Side-chain swaps in a minibinder against a phage protein

The target was a phage protein. Its site centred on a helix with a strongly acidic stretch at one end and a more hydrophobic patch at the other, flanked by loops and a neighbouring strand.

Target sequence: MNTKARPFMDTLRDIEAGGLLDELTEAQHSLIDAIRMTGKGGDLTIKLTYKPDGGGQMTVKADVRTKEPVLARGTSLFFLTPEGNITRRDPRQQEIPLRSVEDEPGPGALRQVSQ

Starting minibinder, 77 residues: MSEEELRRKYREHMRLFRAMMRRVMKRHAKTFRRLARVARGNPRLQALLRDKIRATGRRFPAHARGSMERFIEEYVA

Folding the sequences together gives this model.
């Protein structure tokens, strides 16, 4: 009988024959992608559930969850017209936005004045 | 170890691998769908999202990469 505490990383490696670690790697990539695109934080949660199996065995179930950043609804980017109005129309790519990456102004298309 | 035991271990390993792949792909799809909503109406964010989806696909087997291209066409472009 081994009386030393087994390193926890070794247990993690054994869950689903390494599948848990592979899943965690991809979950982290997914979370980081969301954080980079939104500028807001998130969480990665690992839940290990241990149940005795009646025959001296132990089952271990792993659940992986990410809490990805949530953007506020109703946040909108409007194109500012020379007349001082705002419009939602953005039929073409516009100048690089004043903020780093999340929003782009619409294209600087000329508006037709005769309606 | 008998040849029968080796085949059994291989089948179980592949079963676990396939189950893990399904969970991973489901999580990525959920994330990308949310980010597609974030990028709606924003061509620069859409381009960044397409790049991220493609980079993710390069880490997976070819059939999963095809799924990601279909996702781009449906939800991002």
């Amino acid at each position: 009988m081994n009386t030393k505490a087994r390193p926890f990383m070794d247990t993690l490696r054994d869950i689903e024959a390494g599948g848990l670690l592979d899943e965690l790697t991809e979950a982290q990539h997914s979370l980081i992608d969301a954080i980079r695109m939104t500028g807001k934080g998130g969480d990665l949660t690992i839940k290990l559930t241990y149940k005795p199996d009646g025959g001296g065995q132990m089952t271990v179930k792993a659940d992986v969850r990410t809490k990805e950043p949530v953007l506020a609804r109703g946040t909108s980017l409007f194109f500012l017209t020379p007349e001082g109005n705002i419009t939602r129309r953005d039929p073409r790519q516009q100048e690089i936005p004043l903020r780093s990456v999340e929003d782009e102004p619409g294209p600087g298309a000329l508006r037709q004045v005769s309606q | 170890m008998s040849e029968e035991e080796l085949r059994r271990k291989y089948r179980e390993h592949m079963r676990l691998f396939r189950a893990m792949m399904r969970r991973v792909m489901k999580r990525h799809a959920k994330t990308f769908r949310r980010l597609a909503r974030v990028a709606r109406g924003n061509p620069r964010l859409q381009a960044l999202l397409r790049d991220k989806i493609r980079a993710t696909g390069r880490r997976f087997p070819a059939h999963a990469r095809g799924s990601m291209e279909r996702f781009i066409e449906e939800y991002v472009a």

Structures and outcomes alike came from computational prediction, and nothing was measured in a laboratory.

The binder initially laid two helices against the site. On the first, R23, R27 and R34 formed salt bridges to target glutamates, while on the second, K52 and R59 paired with target D33 and E26. Binder leucines 35, 45 and 49 gathered around target M37. Each design was made from, and compared with, the best so far, called the incumbent.

The first design combined V24→W in helix 1 with L45→M in helix 2, and predicted affinity decreased sharply. The valine had rested against target E23 and E26, the leucine against M37. No reliable binding pose emerged. Tryptophan may have been too bulky, but neither swap was tested alone.

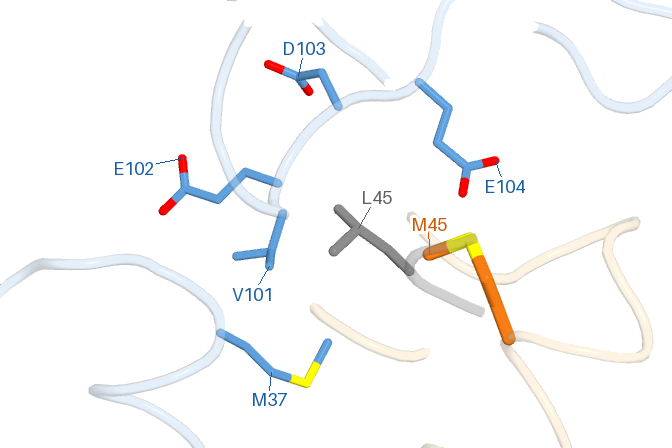
L45→M near target M37, with the old side chain in gray, the new one in orange and target residues in blue. Only one of the repeated predictions is pictured each time, with dashes for its possible hydrogen bonds; the discussion ignores those that don't recur across predictions.

H13→L with V38→Q, both in helix 1, gave a large predicted loss. Binder H13 had only grazed target A17, whereas V38 had met L71. A polar amide may suit that leucine poorly, although the modelled complex was too uncertain to tell.

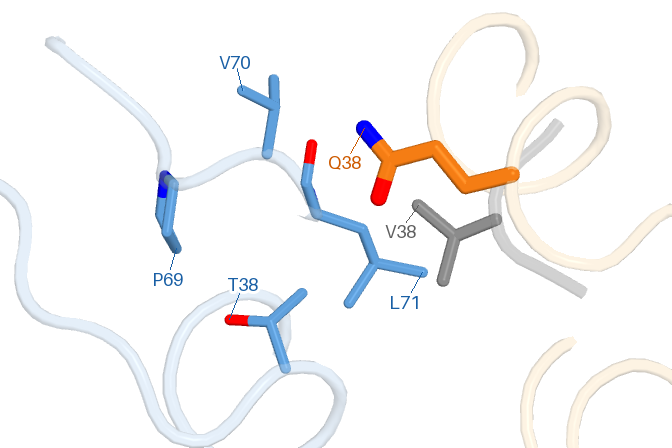
V38→Q beside target T38, P69, V70 and L71.

Pairing H13→N with R23→K made a much poorer predicted binder, with no dependable pose. Binder R23 had bridged target E16 and E23. Lysine keeps the charge but lacks the broad guanidinium group that can span two carboxylates, a possible cause that could not be separated from the other swap.

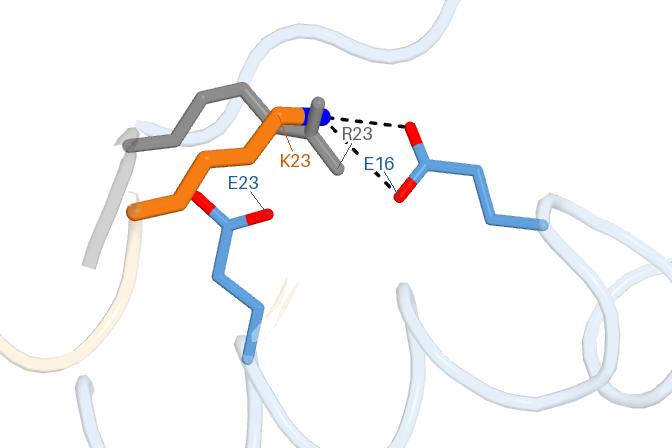
R23→K with target E16 and E23.

N42→H, in the binder's connecting loop, and R59→E, in helix 2, were together expected to hurt. The asparagine had made no lasting contact, but the arginine had paired with target E26 and leaned on H29. Repulsion between glutamates was a plausible cause, though the new pose was unresolved.

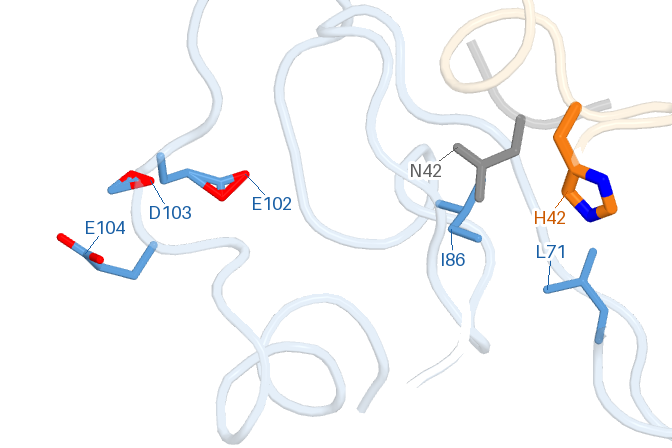
N42→H with target L71, I86 and E102 to E104.

R27→P with L35→E was predicted to be strongly deleterious. Binder R27 had engaged target E23, A27 and the backbone of V64, while L35 had covered A34 and M37. The variant could not be placed reliably. Either a proline within helix 1 or a charge against the hydrophobic patch could have been responsible.

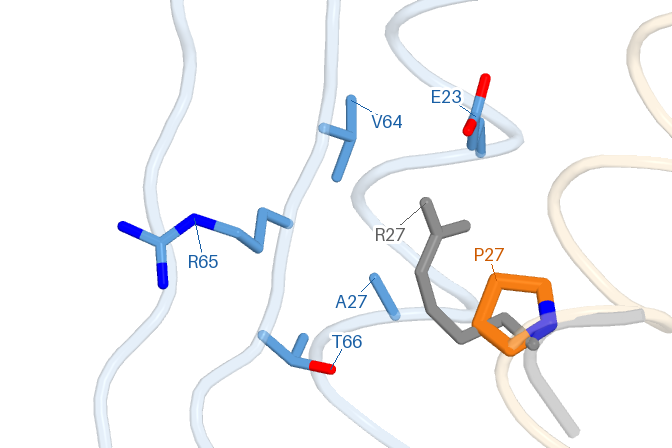
R27→P with target E23, A27 and V64 to T66.

R27→Y alone brought a large predicted loss and left the pose uncertain. Tyrosine fits a helix far better than proline, yet neither can replace the salt bridge to target E23. This suggested that arginine's charge and reach mattered here.

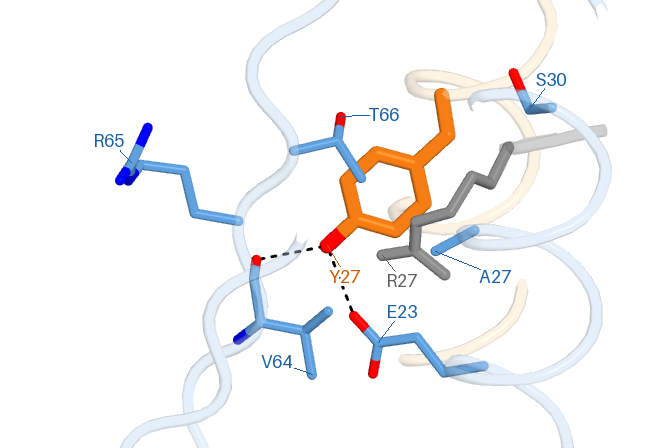
R27→Y among target E23, A27, S30 and V64.

With K52→I in helix 2, predicted affinity fell steeply. The lysine had lain along target D33 and formed a salt bridge with it, despite the like charge of R36 nearby. Short, branched isoleucine may have been unable to follow that surface, but there was no trustworthy pose to examine.

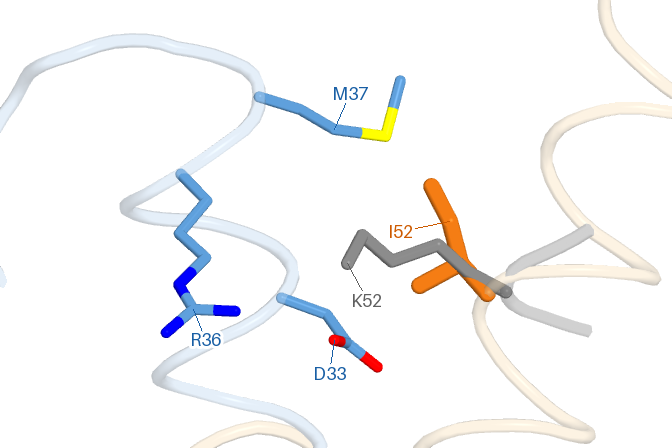
K52→I facing target D33, R36 and M37.

N42→Y with L49→F was expected to hurt greatly. Of the two original residues, only the leucine had steadily touched the target, at M37. A rigid ring might have crowded that patch, although the paired swaps and an unsettled pose left the cause open.

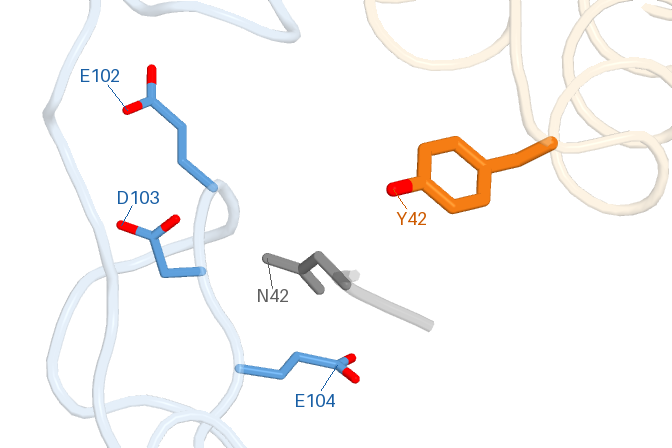
N42→Y near target E102, D103 and E104.

The single swap R23→E yielded a far poorer predicted binder, without a credible pose. It put a negative charge where arginine had paired with target E16 and E23, probably turning attraction into repulsion.

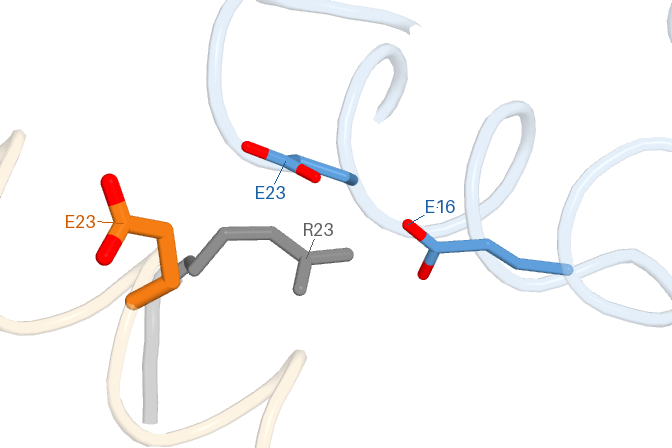
R23→E with target E16 and E23.

L45→K with K52→M, both in helix 2, produced a large predicted gain and became the incumbent. Binder K45 still lay against target M37. Binder M52 gave up the salt bridge but spread across target D33, R36 and M37, while R27 gained contact with target S30 and V38 with M37. Isoleucine had also removed the charge near target R36, so relief of repulsion alone was an unlikely explanation. Methionine's length and flexibility may have mattered, but its contribution was not isolated.

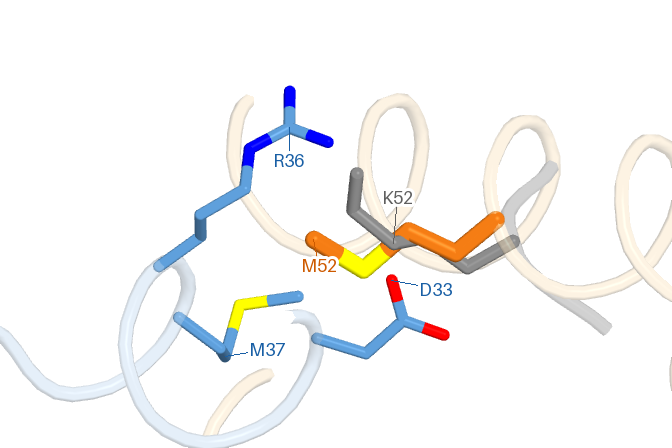
K52→M facing target D33, R36 and M37.

H28→T, in helix 1, increased predicted affinity and was carried forward. The histidine's hydrogen bond to target E26 disappeared, and threonine only brushed S30. Elsewhere, binder H63 gained a hydrogen bond to target D22, while at target S30, binder T31 traded its hydrogen bond for packing and R27 lost contact. The benefit may have come from a small resettling of the helices.

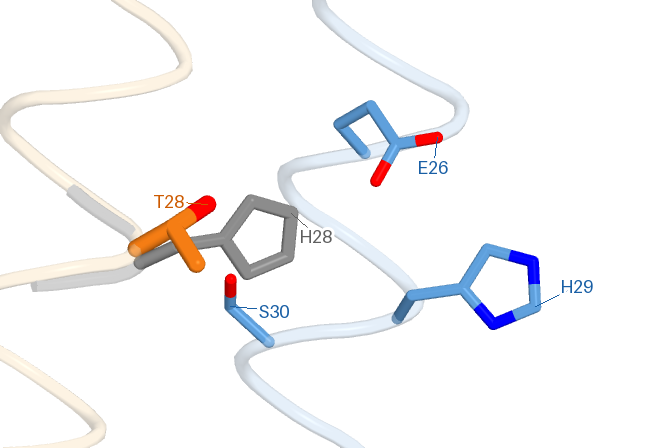
H28→T beside target E26, H29 and S30.

L49→R with P61→V was predicted to be beneficial, and both entered the incumbent. Arginine scarcely reached target M37, and binder position 61 had no stable contact before or after. However, binder K45 gained a hydrogen bond to the backbone of target M37, and R27 regained target S30, though binder R37 approached the like charge of target R73. Removing a proline may have steadied helix 2, but neither swap could be credited alone.

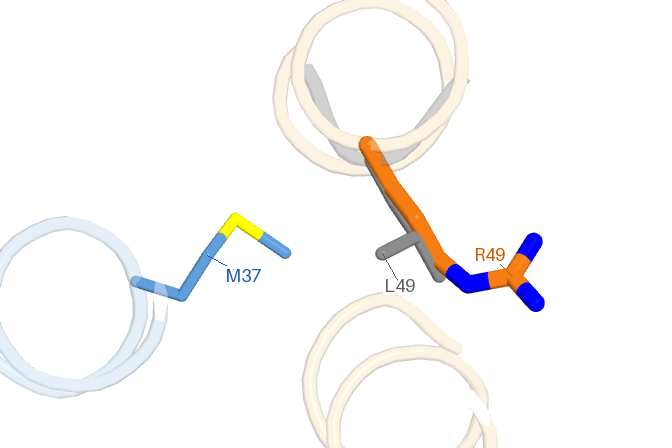
L49→R beside target M37.

L16→V with F60→N was predicted to be neutral, so the incumbent stayed. Valine preserved the packing against target E16, while asparagine kept little of the phenylalanine's contact with E26. The aromatic ring appeared dispensable, at least in this pairing.

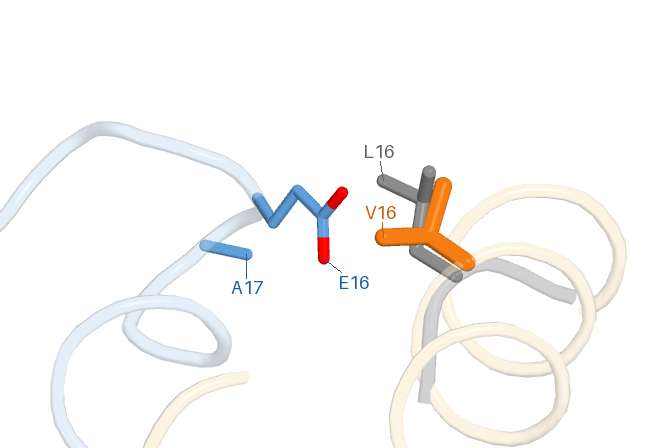
L16→V near target E16 and A17.

V24→K caused a large decrease in predicted affinity. Lysine lay against target E23 and E26, as valine had, but formed no salt bridge. Binder M20, R27 and H63 lost interactions with target E23, S30 and D22, respectively. Despite its acidic neighbours, this position seemed to need compact, nonpolar packing more than a complementary charge.

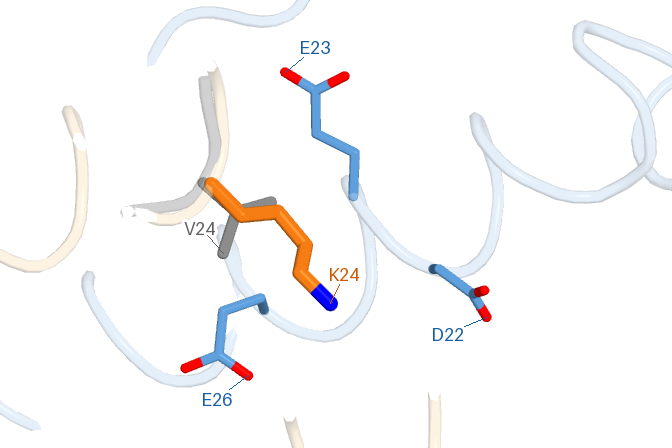
V24→K with target D22, E23 and E26.

Combining T31→Q with K45→A made a poorer predicted binder. Glutamine kept the hydrogen bond to target E68 and added one to the backbone of S30, but lost threonine's packing on both. Alanine gave up the backbone hydrogen bond to target M37 and hardly touched it. Looser packing at either position could have contributed.

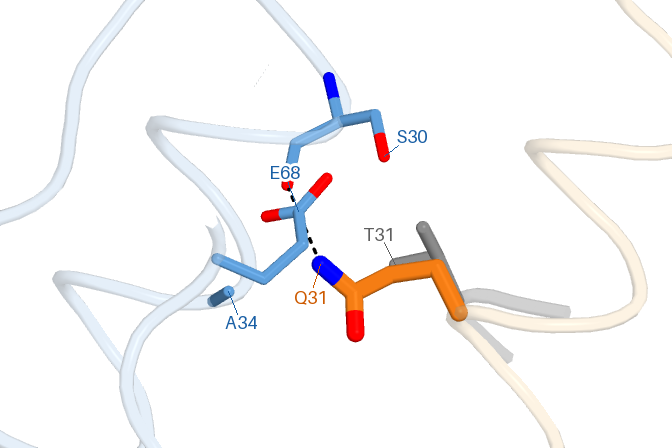
T31→Q among target S30, A34 and E68.

The reversal T28→H left predicted affinity about the same and was not kept. Histidine recovered its hydrogen bond to target E26, and binder H63 retained its bond to D22. Threonine's earlier advantage thus seemed to depend on the surrounding sequence, in a way the contacts did not fully explain.

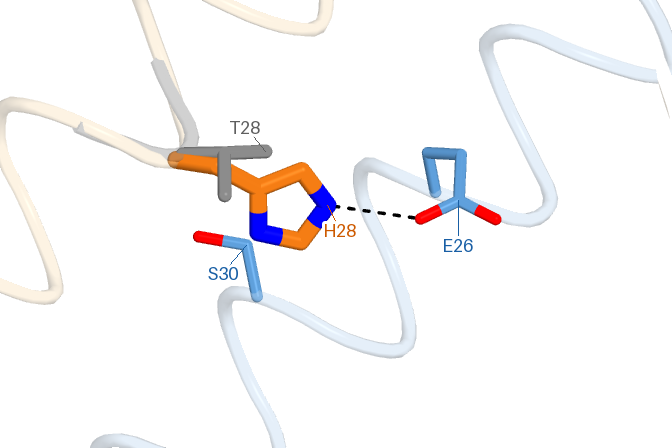
T28→H beside target E26 and S30.

V24→N with R70→H resulted in a predicted loss. Asparagine touched target E26 but no longer E23. In helix 2, the arginine had formed a salt bridge with target D22 and a hydrogen bond to the backbone of A17, whereas histidine merely rested on A17. Both swaps removed contacts, so either could have been at fault.

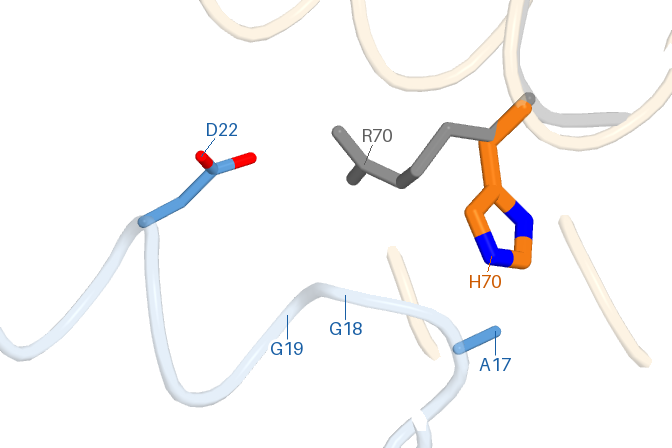
R70→H near target A17, G18, G19 and D22.

The best design overall carried H28→T, L45→K, L49→R, K52→M and P61→V, and was a far better predicted binder than the start, with a confidently modelled interface.

Final sequence: MSEEELRRKYREHMRLFRAMMRRVMKRTAKTFRRLARVARGNPRKQALRRDMIRATGRRFVAHARGSMERFIEEYVA

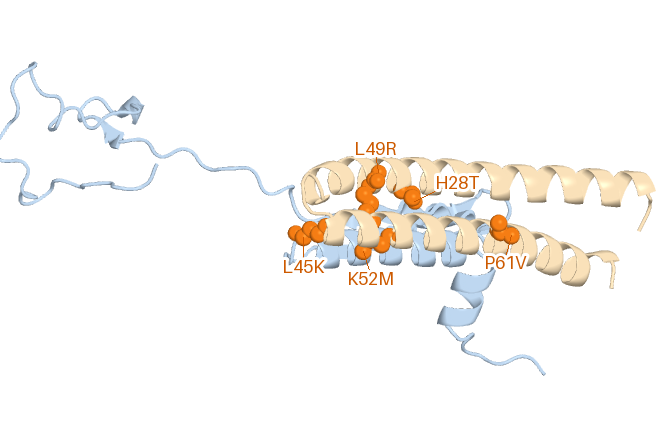
The final complex, with the target in pale blue, the binder in pale orange and side chains that differ from the start as orange spheres.

For this target, the predictions favored arginines at binder positions 23, 34, 59 and 70 to pair with the acidic surface, and another at 27 to reach the backbone of target V64. Single swaps supported 23 and 27 most directly. Between the charges, the preferred design had a compact nonpolar residue at 24, hydrophobic packing at 16 and 20, and hydrogen bonds from T31 and H63. Around target M37, it placed aliphatic residues at binder positions 35, 38 and 48, with long, flexible lysine and methionine at 45 and 52, favored as a pair. Positions 16, 28 and 60 appeared more tolerant. The predictions argued against glutamate at 23, lysine at 24, tyrosine at 27 and isoleucine at 52 and, less directly, against acidic residues at 35 or 59 and proline within a contacting helix.